The starting design is an 86-residue minibinder that lays its second strand along a strand of a P-II family nitrogen regulator from Eubacteriales. Backbone hydrogen bonds join the two strands, the binder's two helices pack against the same stretch, and its loops add polar contacts.

Target sequence: MKKIEAFIRPEKLEDIKEIMEELKLNGLSIMQVMGCGNQKGWTEFVRGAEVDYNFLTKIKIELFVTDHQSEAVISAIIKKAYTGEYGDGKIFISDIQDAVRIRTGERGEDAIR

Starting binder sequence: GPRRRLTADEMIAFGREAVRIIERRYGVRIVQDVFYDYEDEDEAPEDRNPDDGIEVYLGISLAVPEALRDRAFDLFMELYDEARRR

Predicted starting complex, target first:
């Protein structure tokens, strides 16, 4: 099992929701995030205010998939989120040893369905 | 005053304090994370300043109303600017 954490442009959220429906994914967490840092950046105007690149918001998506599903999900996220410009985001993939549904005691893939 | 660069330790401390202030002000739950990412591909790894790659970010659930998320993020930006001017 894999945990997938994707940081994507906010305007790509609706395209990602389409992936969720098409792939019938469960256990999704979505957050709006904002970051800051010291790196060289570029400036944009957001709501009429000048903003450094490092202040730009992203959408963080977290989901749990089977090992079999993972490459299809990753590929679909890349396809929908891609622009080719800096700031497209990143996907982090980590191993999950097990999952347990508290109500039933189901484990592994049966717990994340 | 002019904006200065924060060290990596100052960035982390800023993030913790910003979370406390924003959660107290608006009663929202903030998820903080810190990660390291260099985006300047022209700079050789040995020339990188370790403090430059640190990024602090705050996350707010989409279940929180957008107007409240916007106020929280505006305050985050204000606190960062203030921290850089000390």
């Amino acid at each position: 099992m894999k945990k997938i954490e994707a940081f994507i442009r906010p305007e790509k959220l609706e395209d990602i929701k389409e992936i969720m429906e098409e792939l019938k994914l469960n256990g999704l967490s979505i957050m709006q995030v904002m970051g800051c840092g010291n790196q060289k950046g570029w400036t944009e105007f957001v709501r009429g205010a000048e903003v450094d690149y490092n202040f730009l918001t992203k959408i963080k998506i977290e989901l749990f998939v089977t090992d079999h599903q993972s490459e299809a999900v990753i590929s679909a996220i890349i396809k929908k989120a891609y622009t080719g410009e800096y700031g497209d985001g990143k996907i982090f993939i980590s191993d999950i040893q097990d999952a347990v549904r508290i109500r039933t005691g189901e484990r592994g893939e049966d717990a994340i369905r | 005053g002019p904006r200065r660069r924060l060290t990596a330790d100052e960035m982390i401390a800023f993030g913790r304090e910003a979370v406390r202030i924003i959660e107290r002000r608006y009663g929202v739950r903030i998820v903080q994370d810190v990660f390291y990412d260099y985006e300047d591909e022209d700079e050789a790894p040995e020339d990188r300043n370790p403090d430059d790659g640190i990024e602090v970010y705050l996350g707010i659930s989409l279940a929180v109303p957008e107007a409240l998320r916007d106020r929280a993020f505006d305050l985050f930006m204000e606190l960062y600017d203030e921290a850089r001017r000390r």

All structures and binding outcomes here are predictions, with no measured affinities behind them. Each variant is made from the baseline, the best design so far, and compared with it.

## Variant 1

Problem: Binder Ser61, on the second strand, grazes target Met31, while Tyr80, on the second helix, rests against target Cys36 and Phe55. How do S61D and Y80H fare together?

Solution: The variant underperforms in silico and is dropped. No reliable bound arrangement emerges. Histidine, smaller and more polar, may cover the Cys36 and Phe55 patch poorly, but the two mutations are not separated here.

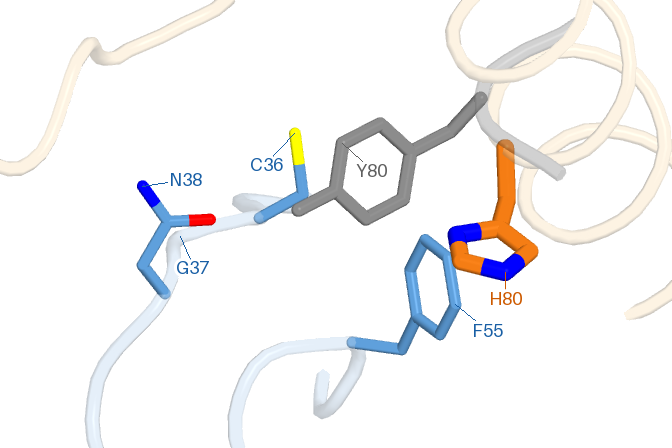
Y80H overlaid on the baseline pose near target Cys36 and Phe55, with the old side chain gray, the new one orange and target residues blue. Each close-up shows one of several predicted models, with close polar atoms joined by dashes; the text follows the consensus of the predictions, so the two can differ.

## Variant 2

Problem: On the binder's second strand, Ile54 brushes target Cys36, Gly37 and Asn38, while Val56 and Leu58 form backbone hydrogen bonds with target Cys36 and Met34, respectively. What follows from I54D, V56I and L58I?

Solution: Together they underperform the starting design in silico. The binder cannot be placed with confidence. Added charge or altered branching could disturb the pairing strand, though no single mutation can be blamed.

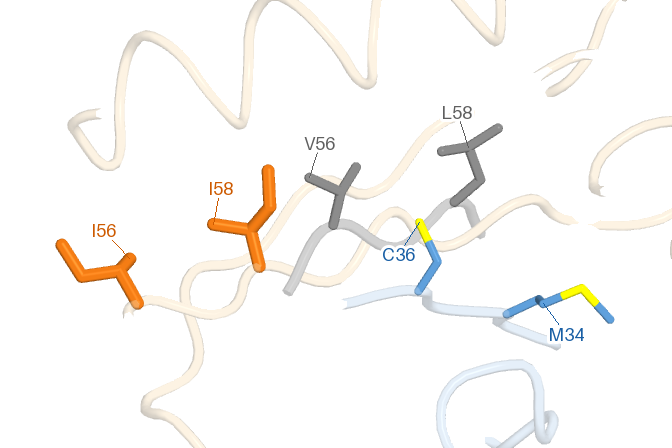
L58I and V56I overlaid on the baseline pose beside target Met34 and Cys36.

## Variant 3

Problem: Binder Phe14, on the first helix, packs against target Cys36, the backbone partner of binder Val56. What do F14M and V56I do?

Solution: This pair outperforms in silico and becomes the baseline. Ile56 keeps the backbone bond, while Met14 only grazes Cys36. These contacts do not explain the gain or show which mutation supplies it.

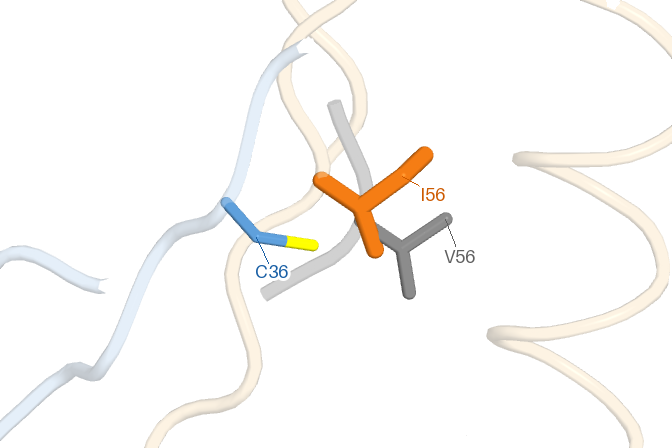
V56I beside target Cys36.

## Variant 4

Problem: Binder Leu6 lies in a loop and hydrogen-bonds through its backbone to target Asn38. Does L6Y matter?

Solution: It underperforms in silico, so leucine stays. No dependable pose is found. Since the original bond uses the backbone, the bulky ring may act indirectly by shifting the loop.

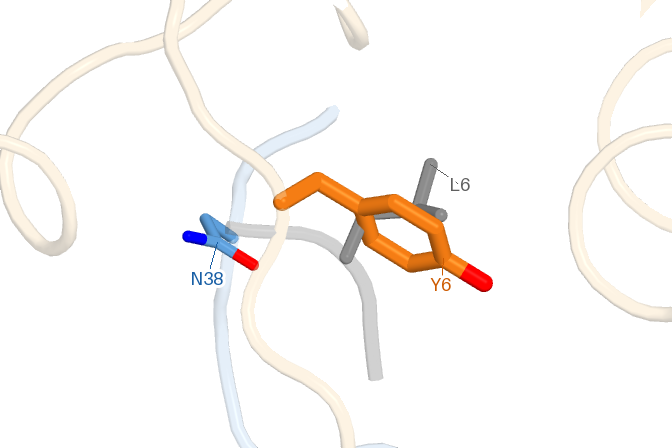
L6Y beside target Asn38.

## Variant 5

Problem: Binder Val31, on the first strand, leans on target Met31. What happens when V31T swaps a methyl group for a hydroxyl?

Solution: The variant outperforms by a wide margin in silico and is carried forward. Thr31 still meets Met31. Elsewhere, binder Asp33 gains packing against target Phe7, and the backbones of binder Asp37 and Gly53 bond to target Gln39, although binder Arg3 loses its salt bridge to target Asp52. Threonine retains a branched shape suited to strands, and its polarity may let the binder settle differently.

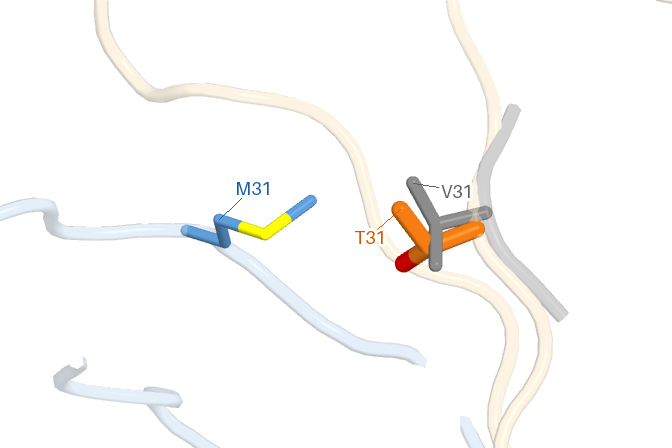
V31T beside target Met31.

## Variant 6

Problem: Binder Phe35, on the first strand, contacts target Phe7 and Phe92. How does F35Y compare?

Solution: Tyrosine underperforms in silico and is not kept. It holds Phe92 but loses Phe7. Binder Ile54 gains packing with target Asn38, while binder Glu39 loses its bond to the target Lys40 backbone and binder Tyr80 its packing with target Asn54. The hydroxyl probably suits this aromatic patch poorly.

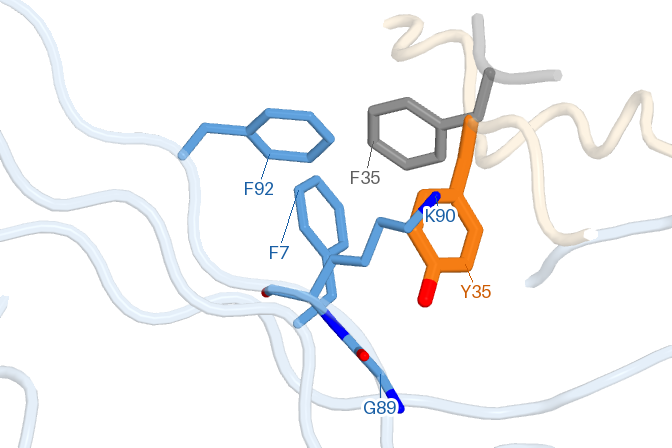
F35Y among target Phe7, Lys90 and Phe92.

## Variant 7

Problem: Binder Ile56 both pairs with and packs against target Cys36. Its strand neighbour Tyr57 lies across target Val33, Gly35 and Lys58. What is the effect of I56V with Y57D?

Solution: In silico, the pair underperforms severely and is discarded. No credible complex is predicted. Replacing a broad ring with a short, charged side chain seems the likelier cause, though this variant alone cannot show that.

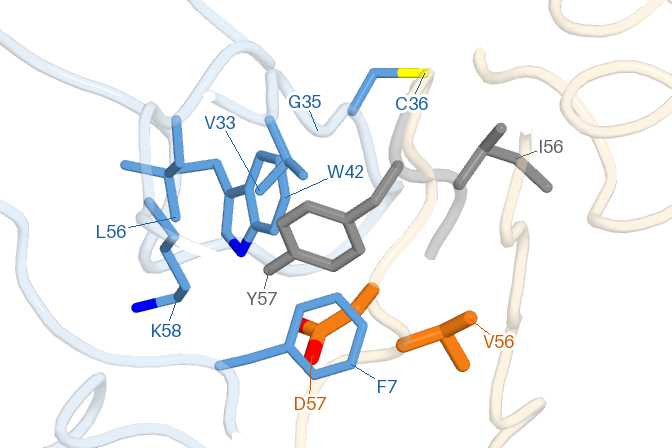
Y57D and I56V overlaid on the baseline pose near target Val33, Gly35, Cys36 and Lys58.

## Variant 8

Problem: Binder Met14 lightly touches target Cys36. Binder Tyr80 packs against target Cys36, Asn54 and Phe55 and hydrogen-bonds to Asn54. How do M14F and Y80H perform?

Solution: They underperform heavily in silico, leaving the baseline unchanged. The binder's placement is uncertain. Y80H is shared with Variant 1, which casts suspicion on the loss of tyrosine without isolating it.

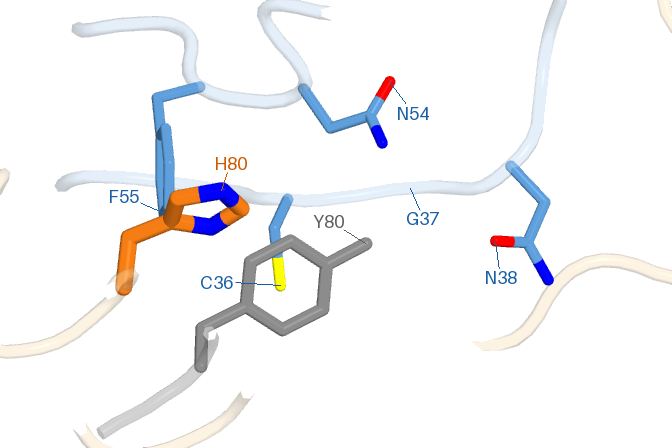
Y80H overlaid on the baseline pose near target Cys36, Asn54 and Phe55.

## Variant 9

Problem: Binder Tyr57 covers target Val33, Gly35 and Lys58. What does Y57D do by itself?

Solution: Alone, it underperforms greatly in silico, and tyrosine is retained. Again there is no trustworthy pose, so this mutation is enough to account for Variant 7. Aspartate could in principle attract Lys58, but probably cannot replace a ring lying over valine and the exposed backbone of glycine.

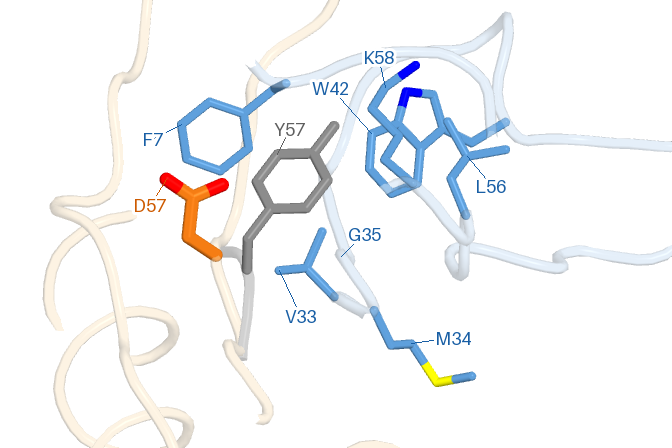
Y57D overlaid on the baseline pose near target Val33, Gly35 and Lys58.

## Variant 10

Problem: Binder Ile56 meets target Cys36 through both packing and a backbone bond. What comes of trimming it with I56V?

Solution: The variant roughly ties in silico, and the baseline keeps Ile56. Val56 preserves the bond but not the packing. Binder Glu39 loses contacts with target Gln39 and Lys40, and binder Gly53 its bond to Gln39. Backbone pairing appears to matter more here than the extra carbon.

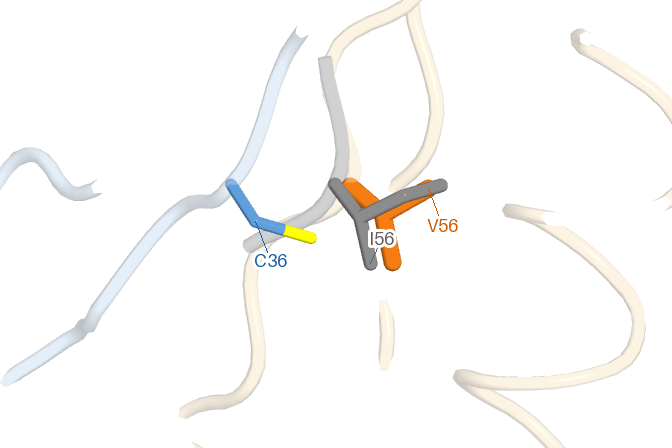
I56V beside target Cys36.

## Variant 11

Problem: Binder Glu41 sits in a loop with no lasting target contact. Does E41P change anything?

Solution: Performance is about level in silico, and the mutation is not adopted. Pro41 likewise makes no steady contact, although binder Arg3 regains its salt bridge to target Asp52. This position seems to tolerate both stiffening and loss of charge.

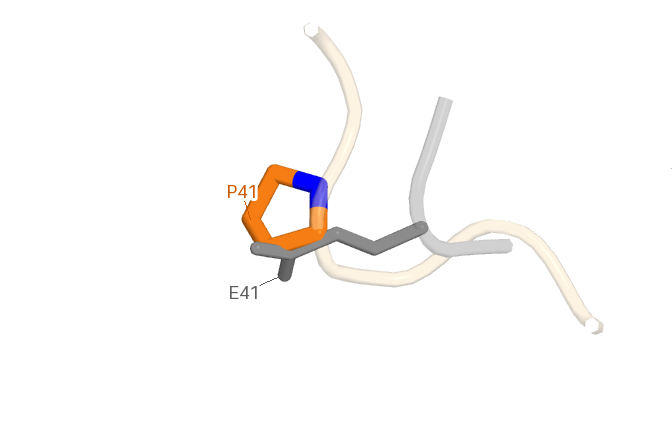
E41P, with no target residue near enough to draw.

## Variant 12

Problem: Binder Ile56 and Tyr80 both touch target Cys36, and Tyr80 also reaches target Asn54 and Phe55. Where does I56V with Y80H land?

Solution: It underperforms sharply in silico and is set aside, with no convincing pose. Because I56V alone is neutral, Y80H is the probable cause, perhaps through lost aromatic packing.

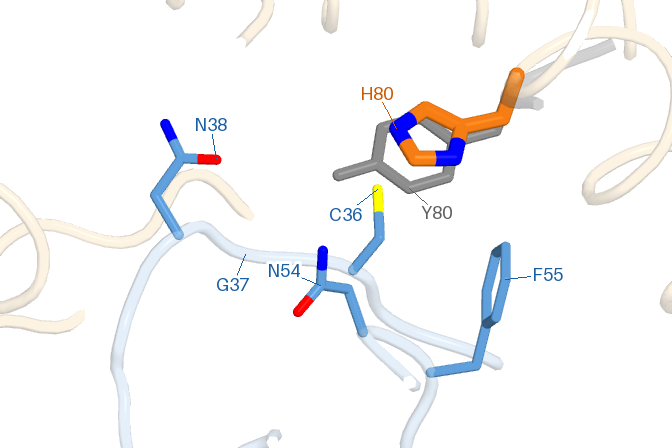
Y80H overlaid on the baseline pose beside target Cys36, Asn54 and Phe55.

## Variant 13

Problem: Binder Ser61 skims target Ile30 and Met31, Ile56 pairs with target Cys36, and Tyr80 covers target Cys36, Asn54 and Phe55. What results from I56V, S61D and Y80H?

Solution: The trio underperforms by a large margin in silico, and the baseline stands. No reliable interface is available to inspect. Adding S61D evidently does not rescue the preceding pair, and Y80H remains the common suspect.

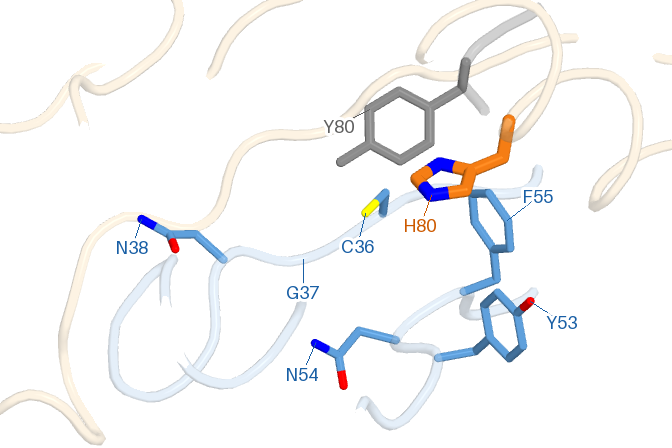
Y80H near target Cys36, Tyr53, Asn54 and Phe55.

## Variant 14

Problem: Binder Met11, on the first helix, packs against target Cys36 and Gly37. Binder Asp33, on the first strand, touches target Phe7 and forms a salt bridge with Lys60, close to the target's like-charged Glu5. Binder Ile56 pairs with Cys36. How do M11V, D33E and I56V fare?

Solution: This combination underperforms in silico and is dropped. Val11 scarcely reaches Cys36, and Val56 keeps only its backbone bond. Glu33 retains the salt bridge and stays near Glu5, but packs against Lys60 instead of Phe7. Binder Tyr80 loses its bond to target Asn54. Thinner packing at binder position 11 or 33 is a plausible cause.

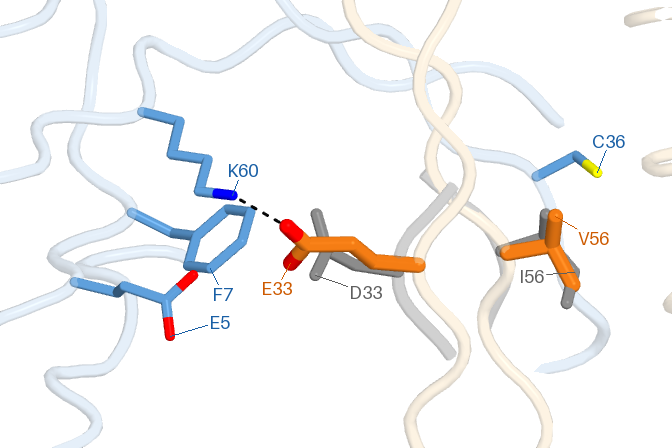
D33E and I56V with target Glu5, Phe7, Cys36 and Lys60.

## Variant 15

Problem: Binder Met14 grazes target Cys36, Ile56 pairs and packs with it, and binder Ser61 skims target Ile30 and Met31. What do M14F, I56V and S61D yield?

Solution: The variant outperforms in silico and becomes the baseline. Phe14 packs against Cys36, Val56 keeps the backbone bond, and Asp61 brushes target Ser29, Ile30 and Met31. Binder Asp33 and Phe35 gain packing with target Lys60 and Lys90, respectively, while binder Glu39 loses its bond to target Lys40 and Tyr80 its contacts with target Asn54. The added packing may help, but no mutation earns sole credit, particularly as the reverse changes at 14 and 56 are favored in Variant 3.

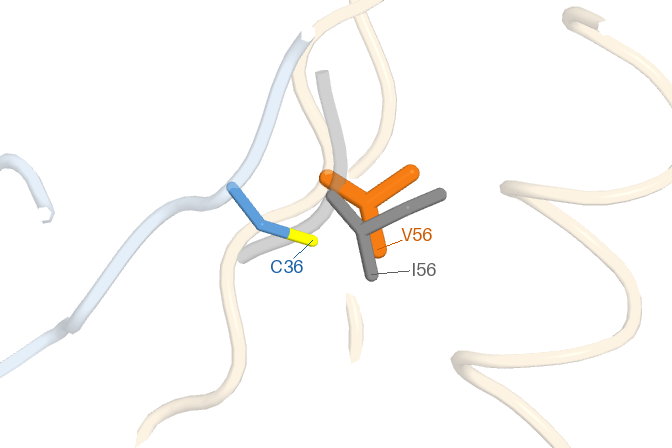
I56V next to target Cys36.

## Variant 16

Problem: Binder Asp33 touches target Phe7 and forms a salt bridge with target Lys60. Binder Asp37, in a loop, forms another with target Lys90 and bonds through its backbone to target Gln39. Binder Asp61 brushes target Ser29 through Met31. What happens with D33F, D37Y and D61M?

Solution: The set underperforms drastically in silico and is rejected. No pose can be trusted. Removing the partners of both lysines is a likely reason, though the individual effects are unresolved.

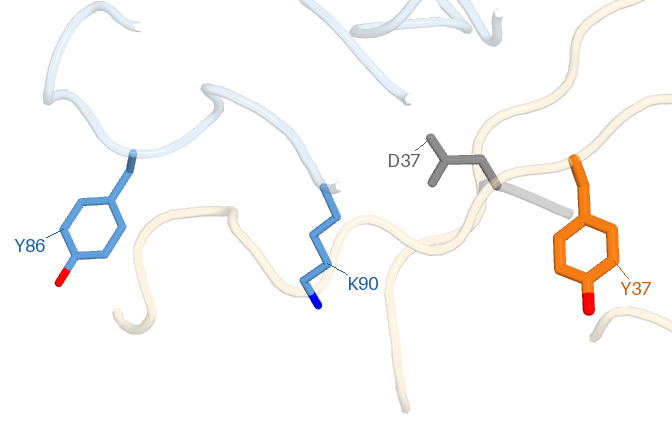
D37Y near target Tyr86 and Lys90.

## What the target wants

The best design overall is Variant 15, which far outperforms the start in silico. With positions 14 and 56 restored, it differs from the start only by V31T and S61D.

Final binder sequence: GPRRRLTADEMIAFGREAVRIIERRYGVRITQDVFYDYEDEDEAPEDRNPDDGIEVYLGIDLAVPEALRDRAFDLFMELYDEARRR

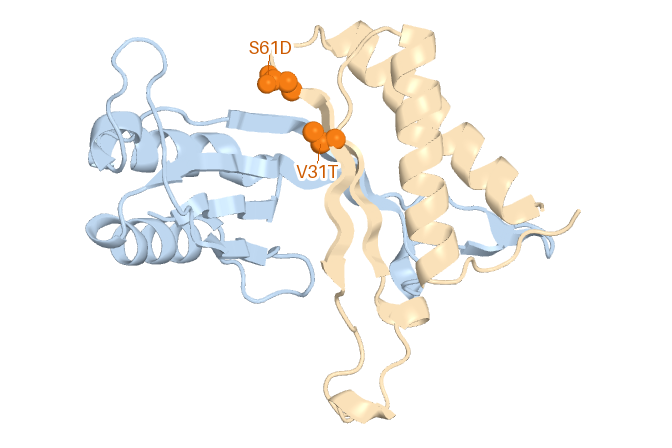
The final complex, with the target pale blue, the binder pale orange and the side chains changed by V31T and S61D as orange spheres.

The predictions favor a binder strand whose positions 56, 58, 60 and 62 pair with the backbone of target Cys36, Met34, Gln32 and Ile30. Valine or isoleucine serves at 56. Around this strand they favor large nonpolar or aromatic binder side chains: Tyr57 over target Val33 and Gly35, Phe35 against target Phe7 and Phe92, and Met11, Phe73, Phe76, Met77 and Tyr80 around target Met34, Cys36 and Phe55. Phenylalanine and methionine each appear in favored combinations at binder position 14.

Among polar binder residues, Thr31 against target Met31 gives the clearest predicted gain from a single mutation. The favored model also keeps binder Asp33 and Asp37 opposite target Lys60 and Lys90, with loop backbones bonding to target Asn38 and Gln39.

The predictions disfavor aspartate at binder position 57, tyrosine at 6 or 35, and very probably histidine at 80. On the weaker evidence of combined mutations, they also discourage shortening Met11 while lengthening Asp33, combining I54D with extra branching along the strand, and trading the lysine-facing aspartates for aromatic rings.